The target is an adaptor protein ClpS core domain-containing protein from Lentisphaerae bacterium RIFOXYA12_FULL_48_11.

Target sequence: MATISNNPAITVDISSAVKPEDMYQVILWNDDHNEAFFVVRCLMQVFNHDSPLAIKIMLEANNNGKAIAEVEGAESAKLHGEQMQSFGLTVTVEKI

Starting minibinder sequence: SRKEAKEALRENVEELKEAVASAEEPDEEILESLDDILEFLEDIDTDDEELKEVLKFLAKQFEELAEKFNKENGGDFDYEEFNEYFAYFFSQ

In silico complex, binder last:
């Protein structure tokens, strides 16, 4: 165990170092071209959602026109958005 | 209860799966969808009221698969009690 010197001026200031990262929404849009269970499985695979959450996201998109599939940083949102699009799903990535 | 509803759906899915598998030309799409229902059903936490919507969706999917099977095979699978039970259950 390292001994820290008894110096009252030593403080750790974590509030000054980092701006919050920009966050993005990966939005799933309703479409009539994909079977419900296929959409559910894509959400589970891409975002690691369990089946109840994936089903709720799919149902929200179906009932309300769109649903937020995930909120994440720019690189992850772009990657996951492109993965969903590669499955034929209608997905957009929007900055919050 | 949601536990009883979950078990009722599981039981009916297994019965339909058996009927489909016994058909002259089993519809593999129906079998795969029934297996999907069983898999998703295992993930449901019956203590969570919000998961009732998920169960309702899965019960509807079962109904559609039973209807498709009967259309393809002359209408032999009886799921009237299933429909009555779940219509009542979800109206609560």
């Amino acid at each position: 165990m390292a001994t820290i010197s008894n110096n009252p001026a030593i403080t750790v200031d974590i509030s000054s170092a980092v701006k919050p990262e920009d966050m993005y929404q990966v939005i799933l849009w309703n479409d009539d071209h994909n079977e419900a269970f296929f959409v559910v499985r894509c959400l589970m695979q891409v975002f690691n959602h369990d089946s109840p959450l994936a089903i709720k996201i799919m149902l929200e998109a179906n009932n309300n026109g769109k649903a937020i599939a995930e909120v994440e940083g720019a690189e992850s949102a772009k990657l996951h958005g492109e993965q969903m699009q590669s499955f034929g799903l209608t997905v957009t990535v929007e900055k919050i | 209860s949601r536990k009883e509803a979950k078990e009722a759906l599981r039981e009916n899915v297994e019965e339909l799966k058996e009927a489909v598998a016994s058909a002259e030309e089993p519809d593999e799409e129906i079998l795969e969808s029934l297996d999907d229902i069983l898999e998703f059903l295992e993930d449901i936490d019956t203590d969570d009221e919000e998961l009732k919507e998920v169960l309702k969706f899965l019960a509807k999917q079962f109904e559609e698969l039973a209807e498709k099977f009967n259309k393809e095979n002359g209408g032999d699978f009886d799921y009237e009690e299933f429909n009555e039970y779940f219509a009542y259950f979800f109206s609560q």

All structures and effects on binding described here are computed predictions, not measurements.

The first variant carries F40S, in binder helix 2, where the phenylalanine lies against target F37, V40, R41, M44, S51 and I55. It scores far below the starting design, which remains the parent for further edits. The serine keeps only a hydrogen bond to target S51, the pose shifts, and the links from binder D43 to target S51 and binder E50 to target K56 are lost. A small polar side chain probably cannot cover the largely nonpolar patch under the ring.

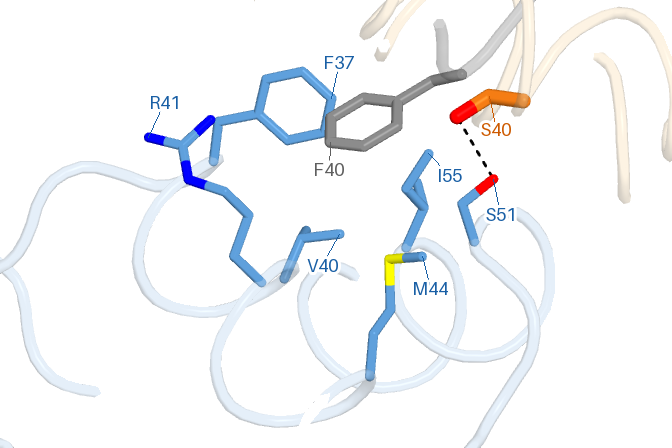
F40S beside target F37, V40, R41, M44, S51 and I55, with the old side chain in gray, the new one in orange and target residues in blue. These views use one predicted model apiece and draw its polar contacts as dashes; the discussion ignores those that don't recur across predictions.

E53P replaces a glutamate in binder helix 3 that rests on target L59. By the model, this variant is more likely to bind, and it becomes the parent. The proline only grazes L59, so the contacts do not explain the gain. Proline restricts the backbone, which may help set the beginning of this helix.

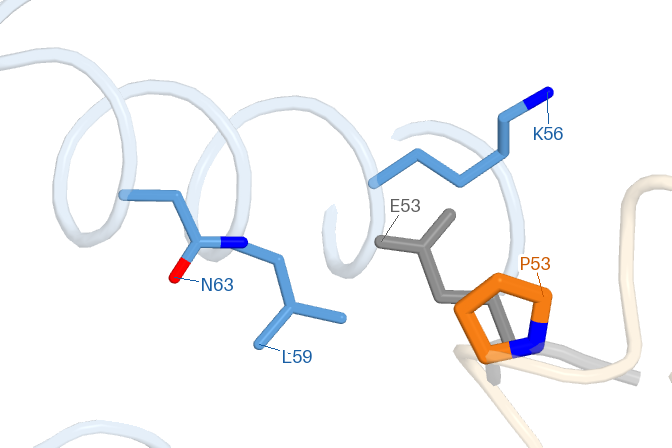
E53P with target K56, L59 and N63.

D48H+V54I changes a binder loop aspartate with no stable target contact and a helix 3 valine that touches target I55 and K56. The variant scores above the parent, and both edits are carried forward. Binder H48 now meets target P52, while I54 lies against target P52 and I55. Binder I44 also reaches P52 as D43 and L51 leave it, and binder D43 and E50 settle against target S51 and K56, respectively. Better packing around the proline ring is a plausible cause, though neither edit can be credited alone.

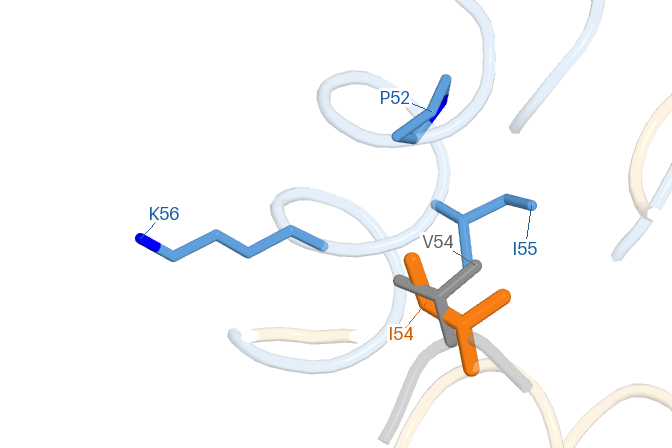
V54I with target P52, I55 and K56.

In binder helix 2, S33N enlarges a serine that touches target F37. The variant scores about level with the parent and is not kept. Asparagine preserves the F37 contact, and binder E29 comes near the like-charged target E35. This position seems to accept either small polar residue.

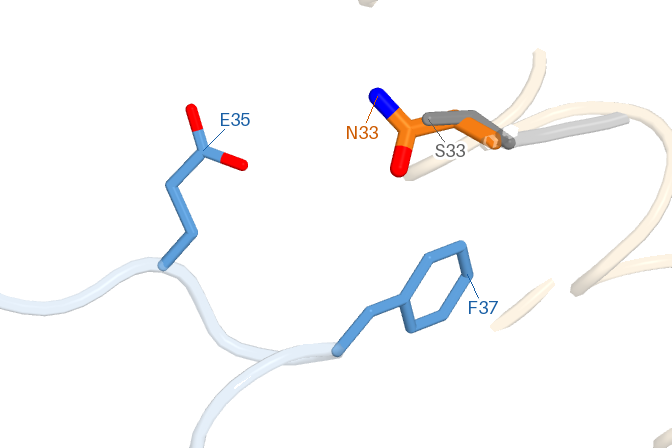
S33N with target E35 and F37.

F40W puts a larger ring in place of the binder phenylalanine, which in the current parent contacts target F37, V40, R41, S51 and I55. The model finds this variant far less likely to bind, and it is discarded. Tryptophan reaches target M44 and makes a backbone hydrogen bond with target S51, but leaves I55. The salt bridges from binder E39 to target R41 and binder E50 to target K56 disappear, as does the hydrogen bond from binder D43 to target S51. The indole may be too bulky to fit without disturbing its neighbors.

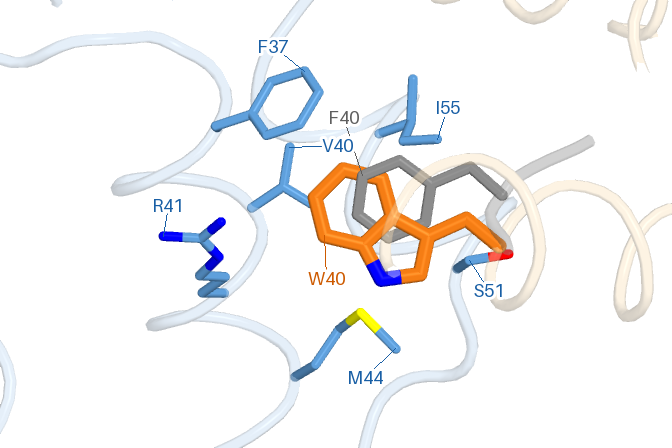
F40W with target F37, V40, R41, M44, S51 and I55.

S33N+F40W combines the helix 2 edits at the serine beside target F37 and the phenylalanine that spans from target F37 to I55. This variant scores far below the parent. Both new residues keep their predecessors' partners, and only the contact of binder L58 with target F37 is lost. The contacts say little about so large a drop, but the single edits point to the tryptophan.

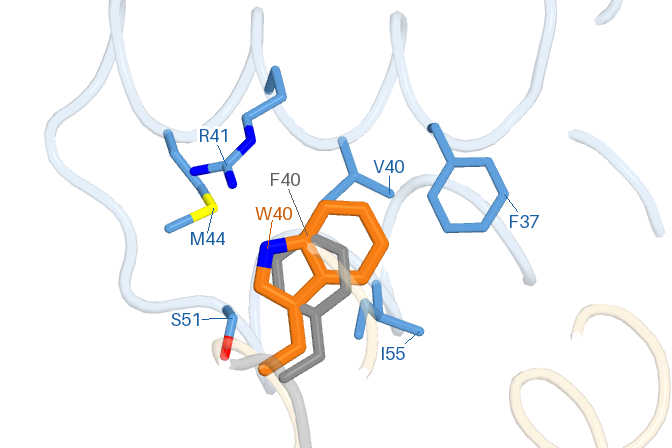
F40W in the S33N+F40W variant, with target F37, V40, R41, M44, S51 and I55.

F40W+E67D pairs the same ring enlargement over target F37 and I55 with a shorter acid at a helix 3 position that has no lasting target contact. Binding is far less likely, by the model, and the parent stands. Binder D67 makes no lasting contact either, while W40 again trades target I55 for M44 and forms the backbone hydrogen bond with target S51. Binder F57 gains target V40, but binder D36 and L58 come off target F37, suggesting that the larger ring unsettles packing there.

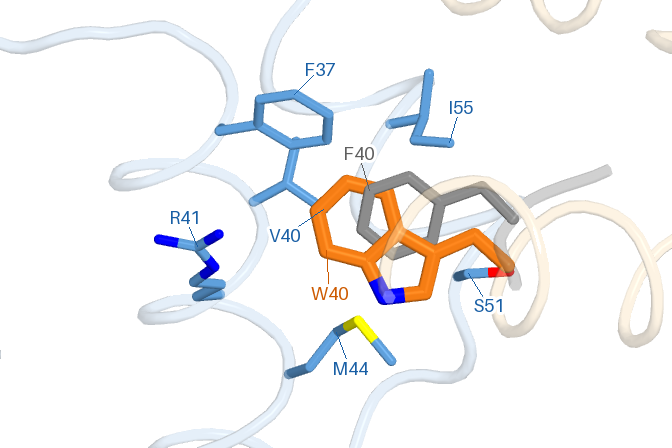
F40W in the F40W+E67D variant, with target F37, V40, R41, M44, S51 and I55.

In F40W+E80G, the edit at the central phenylalanine is joined by a glycine in helix 4, replacing a glutamate that does not engage the target. The pair scores far below the parent. Binder G80 stays off the interface, and W40 keeps all the phenylalanine's partners while adding target M44 and the backbone hydrogen bond with target S51. However, binder E39 loses its salt bridge to target R41, and binder L58 leaves target F37. Extra contacts at the ring apparently do not offset the disturbance around it.

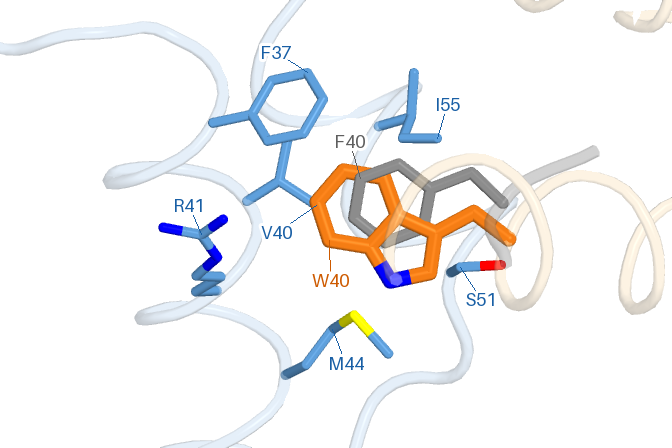
F40W in the F40W+E80G variant, with target F37, V40, R41, M44, S51 and I55.

E50D shortens a binder loop glutamate that lies against target K56 and forms a salt bridge with it. The modelled likelihood of binding is essentially unchanged, and the parent keeps E50. Aspartate maintains both interactions, so either length of acid appears able to reach the flexible lysine.

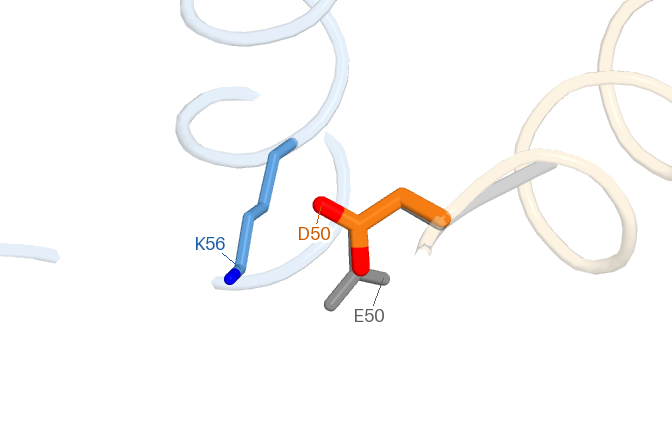
E50D with target K56.

F40W+E50D alters both the ring over target F37 and I55 and the acid paired with target K56. It scores below the parent and is set aside. Binder D50 holds the salt bridge, and W40 adds target M44 and the backbone hydrogen bond with target S51. Binder D36 no longer leans on target F37, nor D43 on target S51, and E39 loses target R41. Crowding by tryptophan is again plausible, although the contacts do not clearly explain why the drop is milder than with F40W alone.

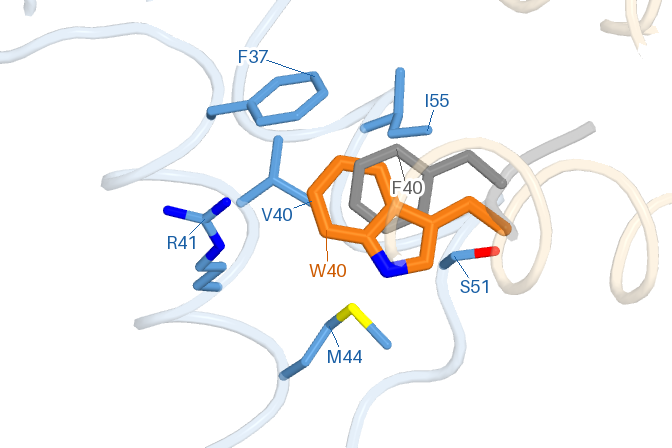
F40W in the F40W+E50D variant, with target F37, V40, R41, M44, S51 and I55.

F40W+D43A edits two helix 2 residues that touch target S51, the aspartate also through a hydrogen bond. The model rates the variant far less likely to bind than the parent. It cannot place the binder reliably, so no new contacts can be described. A smaller neighbor does not appear to make the tryptophan acceptable.

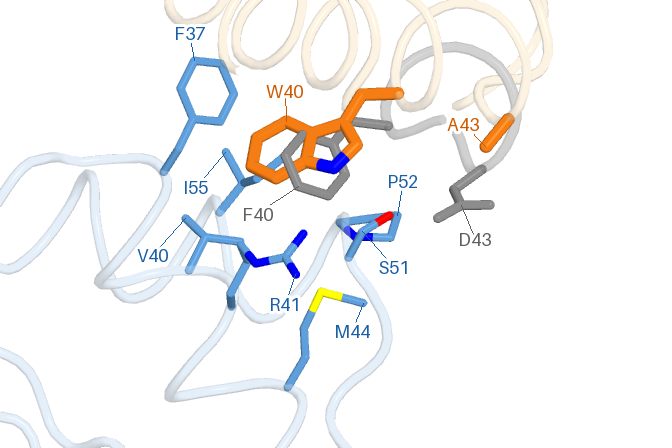
F40W+D43A with target F37, V40, R41, M44, S51, P52 and I55.

E32L+F40W puts leucine in place of a helix 2 glutamate with no persistent target contact, and again enlarges the ring over target F37 and I55. The variant scores far below the parent. Its pose is too uncertain to interpret, and although the tryptophan could account for the drop, the leucine's own effect is unknown.

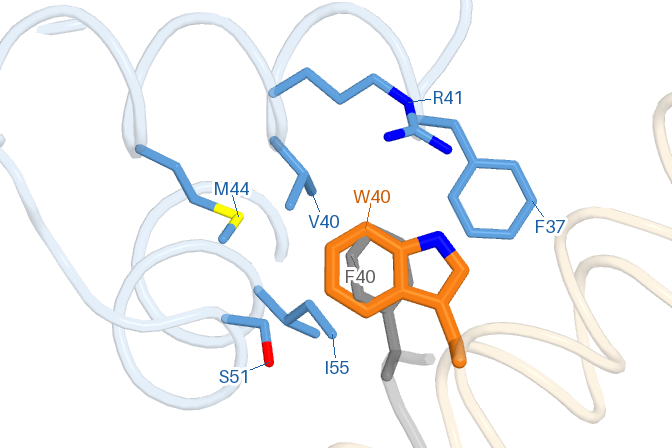
F40W in the E32L+F40W variant, with target F37, V40, R41, M44, S51 and I55.

F86M replaces a phenylalanine in binder helix 4 that makes no stable contact with the target. By the model, the variant is far less likely to bind, and the edit is dropped. Methionine also stays off the interface, while binder I44 loses target P52 and binder I54 gains target K56. These small changes hardly explain the result. The ring may support the binder's own fold and thereby position the helices that face the target.

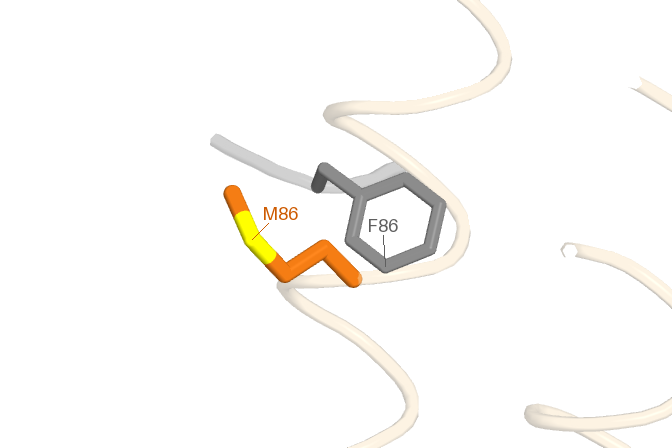
F86M, with the old binder laid onto the new pose and no target residue close enough to be drawn.

S33N+E50D changes the binder serine on target F37 together with the glutamate paired with target K56. It scores about the same as the parent, which is retained. Both positions keep their partners, and binder E29 again approaches target E35. The two conservative edits seem to be tolerated together much as they are separately.

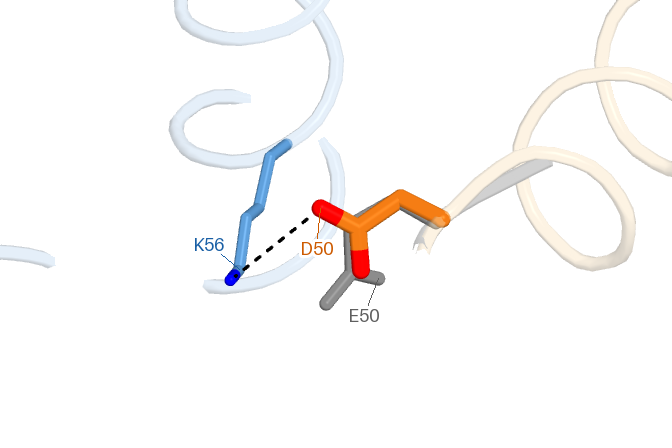
E50D in the S33N+E50D variant, with target K56.

E39P puts proline into binder helix 2, in place of a glutamate that forms a salt bridge with target R41. This variant falls far below the parent. The proline has no lasting target contact, and packing is lost between binder S33 and target F37, binder F40 and target R41, and binder D43 and target S51. The missing charge probably matters, and proline may also distort the helix, since it lacks the amide hydrogen needed for helical hydrogen bonding.

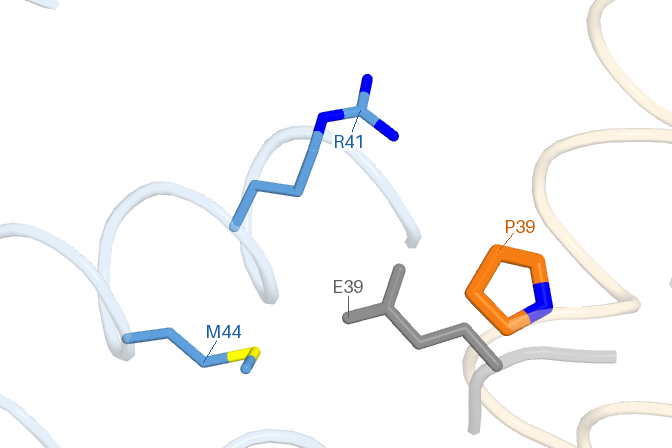
E39P with target R41 and M44.

D43G removes the side chain at the end of binder helix 2 that touches and hydrogen-bonds to target S51. The model finds it about as likely to bind as the parent, and the edit is not adopted. Glycine only brushes target S51 and P52. The hydrogen bond thus seems to contribute little, perhaps because water can satisfy the same groups.

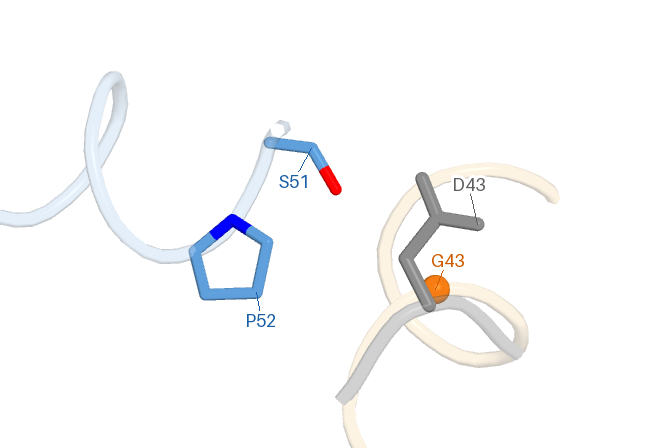
D43G with target S51 and P52.

E39N exchanges the helix 2 glutamate paired with target R41 for a shorter, neutral amide. The variant scores far below the parent. Asparagine makes no stable target contact, and binder F40 also loses its hold on R41. Since both asparagine and proline give a large drop, loss of the salt bridge is the simplest shared explanation, though both also favor helices less than glutamate does.

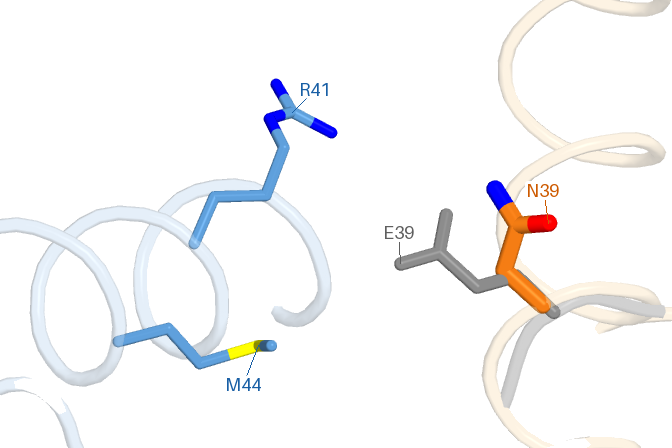
E39N with target R41 and M44.

The best design overall carries D48H+E53P+V54I. By the model it is far more likely to bind than the starting design, and its interface is predicted with confidence.

Final sequence: SRKEAKEALRENVEELKEAVASAEEPDEEILESLDDILEFLEDIDTDHEELKPILKFLAKQFEELAEKFNKENGGDFDYEEFNEYFAYFFSQ

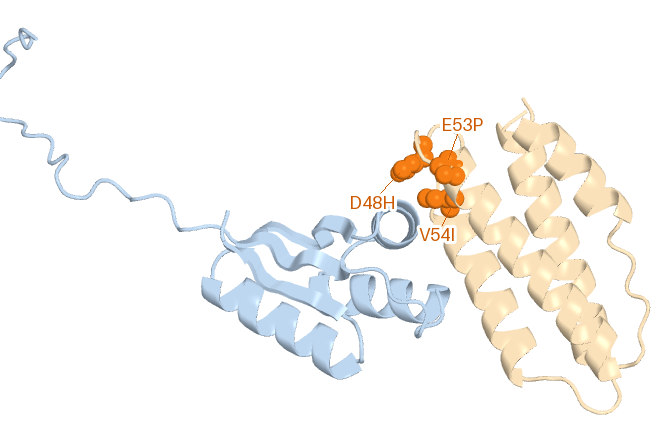
The whole final complex, with the target in pale blue, the binder in pale orange and the side chains changed by D48H+E53P+V54I as orange spheres.

The predictions favor a binder that covers the target's nonpolar surface from F37 to I55 and P52, with acids beside it for target R41 and K56. Binder position 40 does best with phenylalanine among the residues tried, and position 39 with a glutamate that reaches target R41. Binder F57 spans target A36, F37, I55, M58 and L59, while binder D36, I37, L58 and Q61 surround target F37, with D36 also pairing with target R41, although none of these positions is tested by an edit. Binder H48 and I54 are favored as a pair against target P52, as is proline at binder position 53. There is latitude for serine or asparagine at binder position 33, either acid at 50, and aspartate or glycine at 43. The predictions disfavor serine or tryptophan at position 40, proline or asparagine at 39, and methionine in place of binder F86, even though that residue lies outside the interface.